Client: How does an antibody grip a surface that mixes charged helix residues, aromatic and aliphatic patches, and loops with exposed backbone? That is the problem at this site on the bacterial [Ribosomal protein bS18]-alanine N-acetyltransferase.

The target sequence is: MRKEDIPRASHIERLSFPNPWSSNIFSVELEKEDFAFYYVMEYQHSLVAYGGYWKIRNEAHLITFAVHPSFRRKGLGSQLLQYLLKEIEKQNLDKVTLEVRSSNSTAQKFYQESGFKRIAIRPQYYIDTNEDAIVYWKILHPPLD

My starting Fv is: VH: QVQLQESGPGLVKPSETLSLTCTVSGFSVEYRDFHWVRQAPGKGLEWLGVIYKLGYTYYNTPFTSRLTISVDTSKNQFSLKLSSVTAADTAVYYCARSDRGVIEHWGQGTLVTVSS VL: EIVLTQSPDFQSVTPKEKVTITCRASQSIDDYLHWYQQKPDQSPKLLIKHANKLQSGIPSRFSGSGSGTDFTLTINSLEAEDAATYYCQQNYSSPFTFGQGTKLEIK

Backbone model:
């Protein structure tokens, strides 16, 4: 993700999250070059998805992941996620972790189909709905010798 | 039921370090963002800074040299240290929790008086 | 730094009247403007986020409007329990900032 991508990413953010980041917050995230990594996906010359993770010790924490509502159910989310996982593997990280709302069965199915496993529940994680977060992990392994 | 509770000395001498803790109950401090906000008697709210879930901090400009915000995951607490205090630092101090930058939960606040 | 200027600073109001409080930002902040209520000797409470989204559990007599630089909090029929100080706050850019507050009293 580059600074010129922020306006289009911010538009998707506003369609995707109840507490969307502002364009300024996206700019600040791009300045965290040591540990924060953000990527975009273009489809037919339009920015249609973005995602990013933070590197914490030997783990990648998926911070945001969104596909424009009009471009969902086209496999674009899976393509972007596989790209992120490939970049994470290049950094020799042990696992990828994320949180999703317990009510968001669509996202949970998406991550399960991508090889993530349900590991834990964080009670009352989402302030607005007082809803639990479901914690998912995907363990990354080097090829077995 | 209180999920955020400030604690610390109610009286601090000028030039010393103000030190407060926020004890979190009902959920873990890990992977969450926390703020400190203060209010001088009869005055408005003043944002001091934030600690993000990775331990990354951002302080309001007047406090960058004096303020430290930190987290202790073993005690489920986060803390504030403000060095070289003066009478102008007398205030009620609030800890608060945000979700994606929106402050949605507040502690009850604790008064700190800076006086000899 | 983004300065938020509220108006009025103080207002004495009769119950059941409509009350309007304004907040002006020193630059465009889109809808990244939030309203808090603080009753005497209490902590602040989030009323409205993103200019016009009423928080769960907040009475429907509260509403918000505006975008860019000019924002309004409205209480359509003031109740005695609404006597408080009201703050606008922006999270468009760090540092986050609050307005100076508007104190409402009951006549």
């Amino acid at each position: 993700m580059r600074k010129e991508d922020i306006p289009r990413a911010s538009h998707i953010e506003r369609l995707s999250f109840p507490n969307p980041w502002s364009s300024n917050i996206f700019s600040v995230e791009l300045e965290k070059e040591d540990f924060a990594f953000y990527y975009v996906m273009e489809y037919q010359h339009s920015l249609v998805a973005y995602g990013g993770y933070w590197k914490i010790r030997n783990e990648a924490h998926l911070i945001t992941f969104a596909v424009h509502p009009s471009f969902r159910r086209k496999g674009l989310g899976s393509q972007l996620l596989q790209y992120l996982l490939k970049e994470i593997e290049k950094q020799n990280l042990d696992k990828v972790t994320l949180e999703v709302r317990s009510s968001n069965s669509t996202a949970q199915k998406f991550y399960q189909e991508s090889g993530f496993k349900r590991i834990a529940i964080r009670p009352q994680y989402y302030i607005d709905t007082n809803e639990d977060a479901i914690v998912y992990w995907k363990i990354l392994h080097p090829p077995l010798d | 039921q209180v999920q955020l509770q400030e604690s610390g000395p109610g009286l601090v001498k000028p030039s010393e370090t103000l030190s407060l803790t926020c004890t979190v109950s009902g959920f873990s401090v890990e992977y969450r963002d926390f703020h400190w906000v203060r209010q001088a008697p009869g005055k408005g709210l003043e944002w001091l800074g934030v600690i993000y879930k990775l331990g990354y901090t951002y302080y309001n400009t007047p406090f960058t040299s004096r303020l430290t915000i930190s987290v202790d995951t073993s005690k489920n607490q986060f803390s504030l240290k403000l060095s070289s205090v003066t009478a102008a630092d007398t205030a009620v101090y609030y800890c608060a929790r945000s979700d994606r930058g929106v402050i949605e939960h507040w502690g009850q606040g604790t008064l700190v008086t800076v006086s000899s | 730094e983004i300065v938020l200027t509220q108006s009025p600073d103080f207002q004495s109001v009769t119950p059941k009247e409509k009350v309007t409080i304004t907040c002006r930002a020193s630059q465009s902040i889109d809808d990244y403007l939030h309203w808090y209520q603080q009753k005497p000797d209490q902590s602040p409470k989030l009323l409205i986020k993103h200019a016009n989204k009423l928080q769960s559990g907040i009475p429907s007599r509260f509403s918000g409007s505006g975008s860019g630089t000019d924002f309004t909090l409205t209480i359509n029929s003031l109740e005695a329990e609404d006597a408080a100080t009201y703050y606008c706050q922006q999270n468009y850019s760090s540092p986050f900032t609050f307005g100076q507050g508007t104190k409402l009293e009951i006549k």

Consultant: It has to cover nonpolar surface while finding partners for the polar groups it buries. All structures and binding outcomes here come from computational prediction, not measurement. Numbering runs sequentially along each chain. Antibody residues carry HC or LC for heavy or light chain, and unlabelled residues are the target's. Each step is compared with the parent, the best design so far.

Client: What happens with HC Arg32Gln and HC Leu54Tyr?

Consultant: The pair is predicted to strengthen binding and becomes the parent. HC Tyr54 keeps the leucine's contacts with target Trp54 and Ile56, reaches His61 and Ile63, and hydrogen-bonds to His61. HC Gln32 lies against Tyr125, as the arginine does, and adds a hydrogen bond to its backbone. Either change could account for the gain.

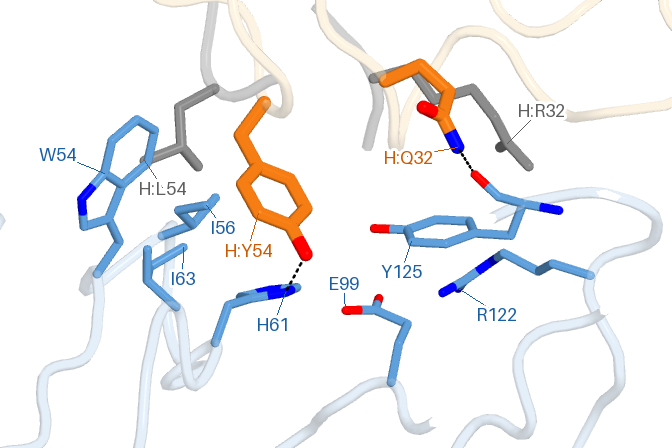
HC Leu54Tyr and HC Arg32Gln near target Trp54, His61 and Tyr125, with old side chains gray, new ones orange and target residues blue. Dashes in these pictures mark polar contacts in a single prediction; the description keeps to bonds found in a majority of the models.

Client: And HC Arg100Tyr?

Consultant: It is predicted to bind far more weakly, so the arginine stays. In CDR-H3, HC Arg100 forms a salt bridge with Glu13, hydrogen-bonds to the Asn19 backbone and rests against Phe17, Asn19 and Trp21. The tyrosine cannot be placed reliably, but losing that combination of charge and reach is a likely cause.

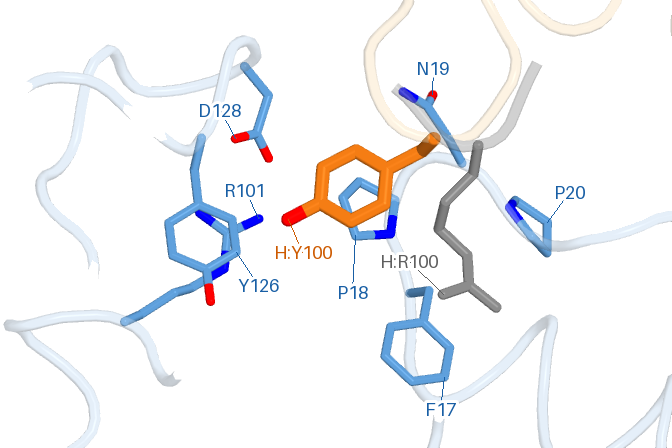
HC Arg100Tyr, overlaid on the parent's pose, near target Phe17, Asn19 and Pro20.

Client: What about LC Asp31Ser with LC Ser93Tyr?

Consultant: They are predicted to be tolerated, without benefit, and are not kept. LC Ser31 gives up the salt bridge to Arg14. LC Tyr93 touches Asn24 just as the serine does, while LC Tyr92 gains a backbone hydrogen bond to that residue. Loss and gain may cancel.

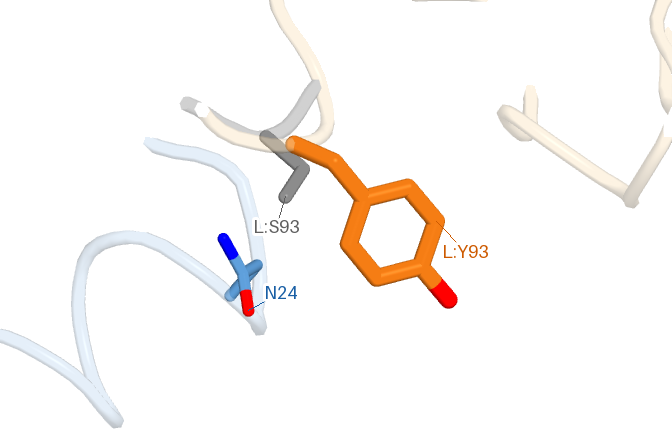
LC Ser93Tyr beside target Asn24.

Client: How does HC Tyr56His fare?

Consultant: It underperforms in silico and is dropped. The CDR-H2 tyrosine lies against Lys32, Phe35 and Trp54. The histidine's position is uncertain, though a smaller, more polar ring plausibly covers that patch less well.

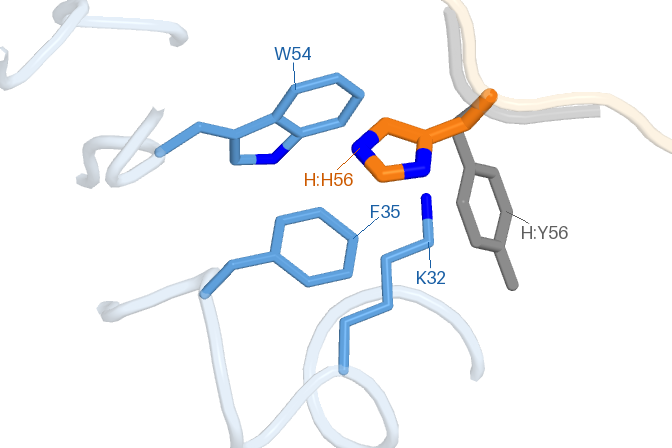
HC Tyr56His near target Lys32, Phe35 and Trp54.

Client: What does HC Gln32Ser do?

Consultant: It is predicted to weaken binding, so the parent stands. The CDR-H1 glutamine touches Tyr125 and bonds to its backbone, whereas the serine has no dependable placement. It may be too short to make that bond.

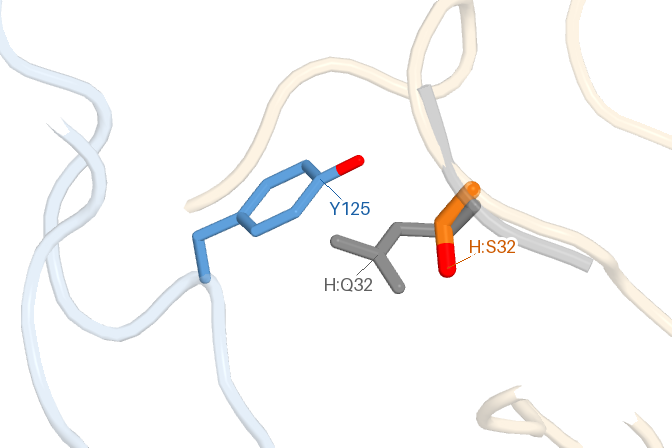
HC Gln32Ser beside target Tyr125.

Client: And HC Asp99Leu together with HC His105Trp?

Consultant: Predicted binding is about the same, and neither is carried forward. HC Leu99 keeps the backbone hydrogen bond to Asn19 and the contact with Ile127, but trades the aspartate's side-chain bond to Asn19 for contact with Tyr126 and Asp128. HC Trp105 loses the histidine's hold on Ile127. Gains elsewhere, including a salt bridge from LC Asp30 to Arg14, may compensate.

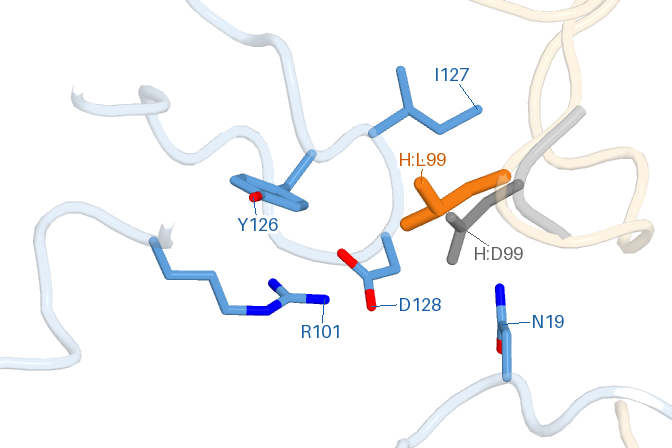
HC Asp99Leu among target Asn19, Tyr126, Ile127 and Asp128.

Client: What comes of LC Ser94Tyr?

Consultant: This variant is predicted to bind more tightly and is the new parent. The CDR-L3 serine only grazes Asn24, while the tyrosine reaches Ile25 and Val28 on a target helix. HC Tyr58 now meets Val28 too. The larger ring probably helps by burying nonpolar surface that serine leaves open.

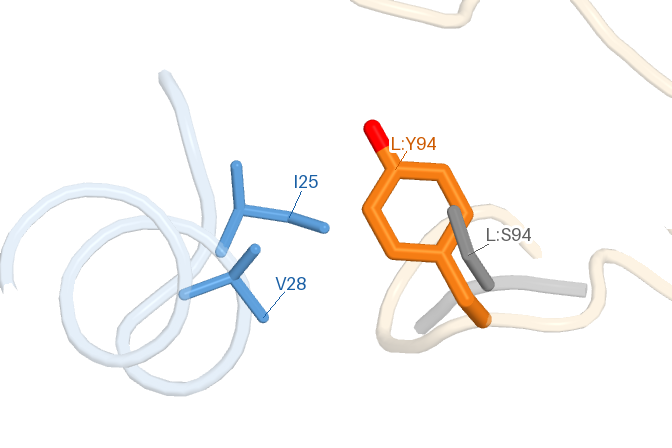
LC Ser94Tyr near target Ile25 and Val28.

Client: How about HC Phe27Met and HC Tyr31Val?

Consultant: Together they are predicted to be damaging and are set aside. HC Met27 touches Tyr125 instead of the phenylalanine's Gln124. HC Val31 retains Arg122 and Tyr125 and adds a backbone hydrogen bond to the latter. Those contacts hardly explain the decline, although HC Tyr54 also loses Ile63 and HC His105 loses Ile127.

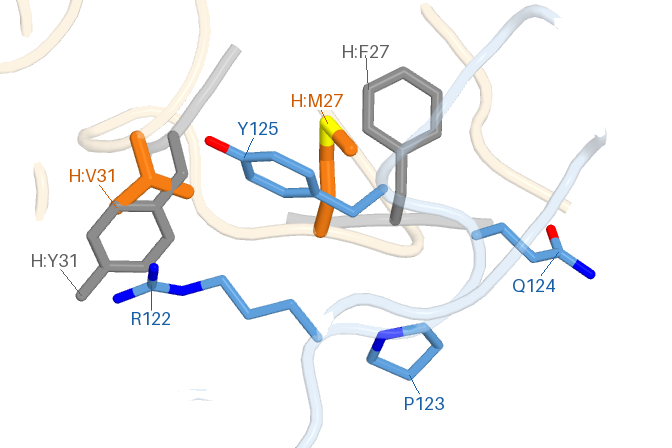
HC Tyr31Val and HC Phe27Met near target Arg122, Gln124 and Tyr125.

Client: What about HC Tyr54Met with HC Asp99Asn?

Consultant: This step underperforms by a wide margin in silico, leaving the parent in place. HC Met54 touches Phe35, Trp54 and Ile56 but loses His61, hydrogen bond included, and Ile63. HC Asn99 keeps only the backbone bond to Asn19, giving up the aspartate's other contacts with Asn19 and Ile127. Two regions suffer at once, so the blame cannot be divided.

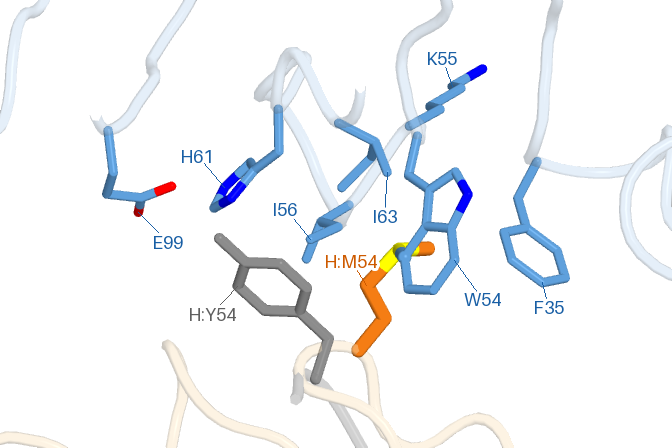
HC Tyr54Met near target Phe35, Trp54, Ile56, His61 and Ile63.

Client: And HC Glu104Gln with LC Tyr32Phe?

Consultant: The pair outperforms the parent in silico and replaces it. HC Gln104 stays on Ile127 but loses the hydrogen bond to Asn19. LC Phe32 still covers Pro20, Trp21 and Ser22, without the hydroxyl's bond to the Trp21 backbone. HC Asp99 also loses its backbone bond to Asn19. The contacts do not explain the gain; perhaps less polar side chains cost less to remove from water.

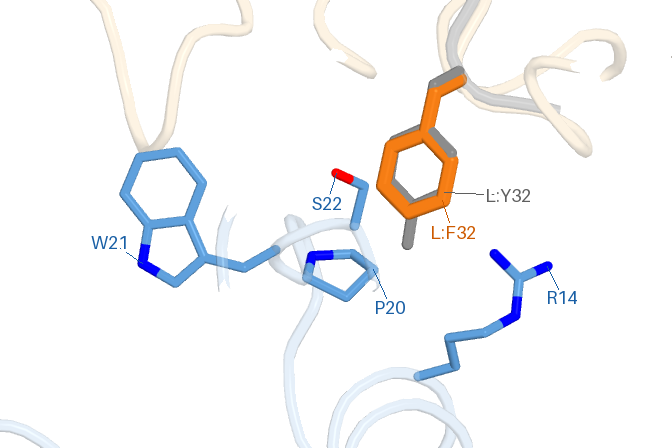
LC Tyr32Phe beside target Pro20, Trp21 and Ser22.

Client: What do HC Tyr56Phe and LC Tyr94Thr do?

Consultant: They are predicted to weaken binding, so both tyrosines stay. HC Phe56 keeps Phe35 and Trp54 and exchanges Lys32 for Ile56. LC Thr94 lets go of Ile25 and Val28, and HC Tyr58 loses Val28. Uncovering that helix is a plausible cause, though this step does not isolate it.

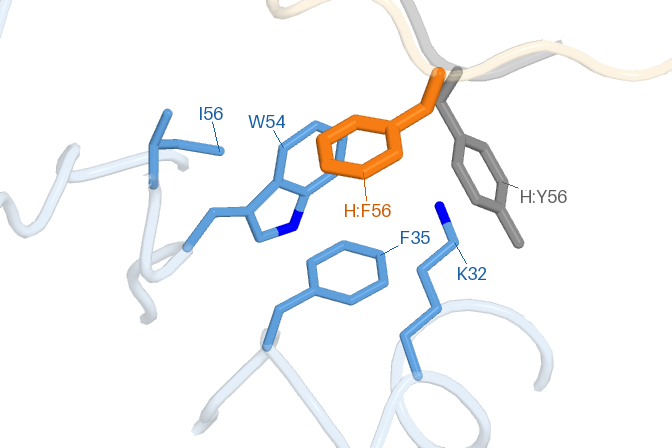
HC Tyr56Phe near target Lys32, Phe35, Trp54 and Ile56.

Client: How do HC Tyr31Leu and LC Asn91Asp fare?

Consultant: The variant is predicted to bind more weakly and is not kept. HC Leu31 leaves Arg122 for contact and a backbone hydrogen bond with Tyr125, while HC Glu30 pairs with Arg122. LC position 91 only skims Ser22 and Ile25 either way. Elsewhere, HC Tyr52 loses Trp21 and HC Arg100 loses Phe17. Those losses, or an unpaired new charge, could be responsible.

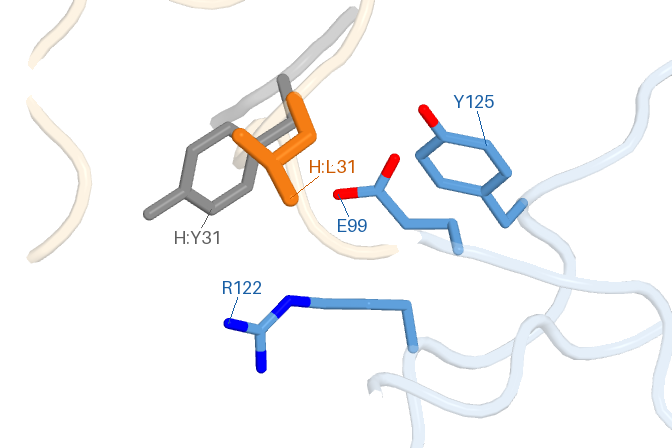
HC Tyr31Leu near target Glu99, Arg122 and Tyr125.

Client: And HC Tyr31Phe alone?

Consultant: It is predicted to be tolerated, with no real gain, so the parent stands. The ring still meets Arg122 and now touches Tyr125, suggesting that the hydroxyl matters little.

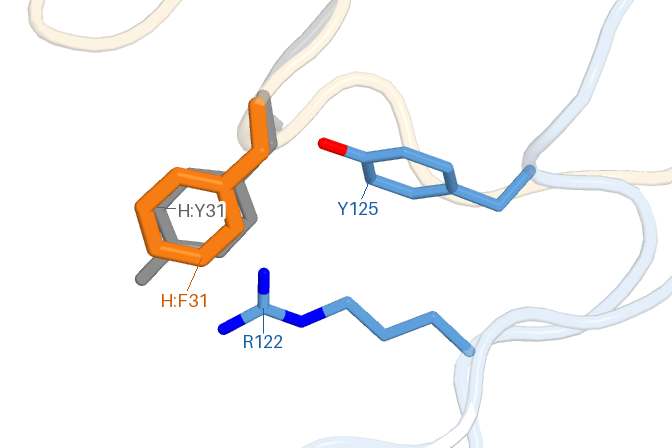
HC Tyr31Phe beside target Arg122 and Tyr125.

Client: What about HC Tyr52Phe with HC Tyr56Val?

Consultant: The combination underperforms in silico and is dropped. HC Phe52 loses Trp21 and merely brushes Trp54. HC Val56 holds Phe35 and Trp54 but no longer reaches Lys32. Thinner packing at either position may be the cost.

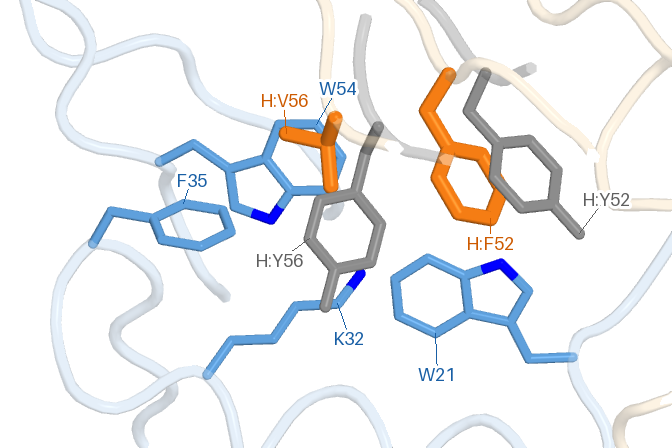
HC Tyr56Val and HC Tyr52Phe near target Trp21, Lys32, Phe35 and Trp54.

Client: What does HC Gln32Ser do in this parent?

Consultant: It is again predicted to be damaging, and the glutamine stays. The bond to the Tyr125 backbone disappears, the serine finds no lasting contact, and HC Tyr52 loses Trp21. Arginine also lacks that bond, so glutamine seems to offer a suitable length and geometry.

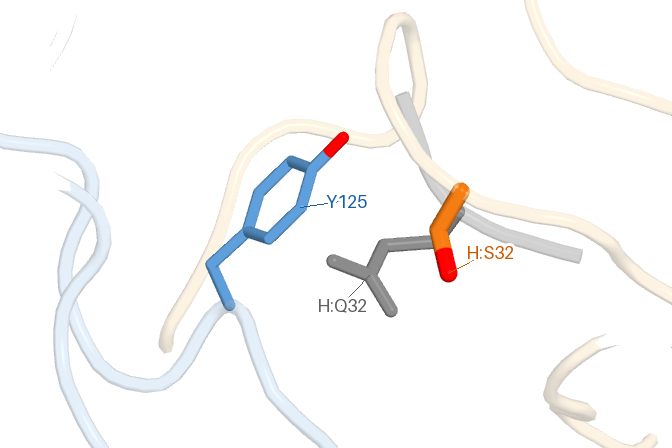
HC Gln32Ser next to target Tyr125.

Client: Which design comes out best overall?

Consultant: The one carrying HC Arg32Gln, HC Leu54Tyr, HC Glu104Gln, LC Tyr32Phe and LC Ser94Tyr. It is predicted to bind far more tightly than the starting Fv, with moderate confidence in the modelled interface.

Its sequence is: VH: QVQLQESGPGLVKPSETLSLTCTVSGFSVEYQDFHWVRQAPGKGLEWLGVIYKYGYTYYNTPFTSRLTISVDTSKNQFSLKLSSVTAADTAVYYCARSDRGVIQHWGQGTLVTVSS VL: EIVLTQSPDFQSVTPKEKVTITCRASQSIDDFLHWYQQKPDQSPKLLIKHANKLQSGIPSRFSGSGSGTDFTLTINSLEAEDAATYYCQQNYSYPFTFGQGTKLEIK

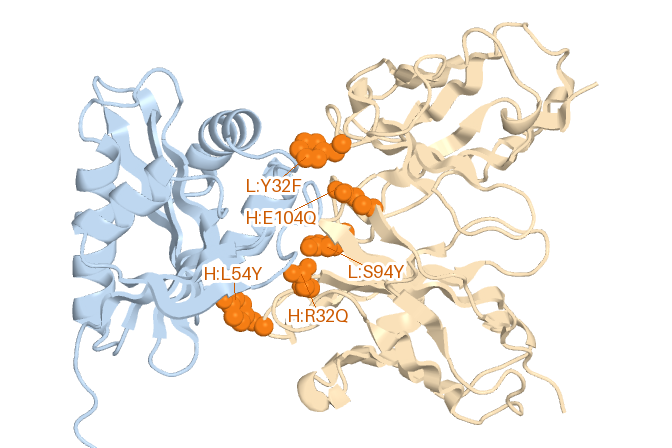
The whole final complex, with the target pale blue, the binder pale orange and side chains that differ from the start as orange spheres.

Client: So what does this target want from a binder?

Consultant: The predictions favor large aromatic side chains on its nonpolar patches: HC Tyr54 across Trp54, Ile56, His61 and Ile63, HC Tyr56 against Lys32 and Phe35, and LC Tyr94 on Ile25 and Val28. They also favor well-placed polar groups, with HC Arg100 pairing with Glu13 and HC Gln32 reaching the Tyr125 backbone. HC Gln104 and LC Phe32 are favored as a pair, and HC position 31 accepts tyrosine or phenylalanine.

They argue against tyrosine at HC 100, serine at HC 32 and histidine at HC 56. Non-aromatic replacements at HC 31, HC 54, HC 56 and LC 94 also look unfavorable, though each comes with a second change. Extra hydrogen bonds alone are no guarantee of tighter predicted binding.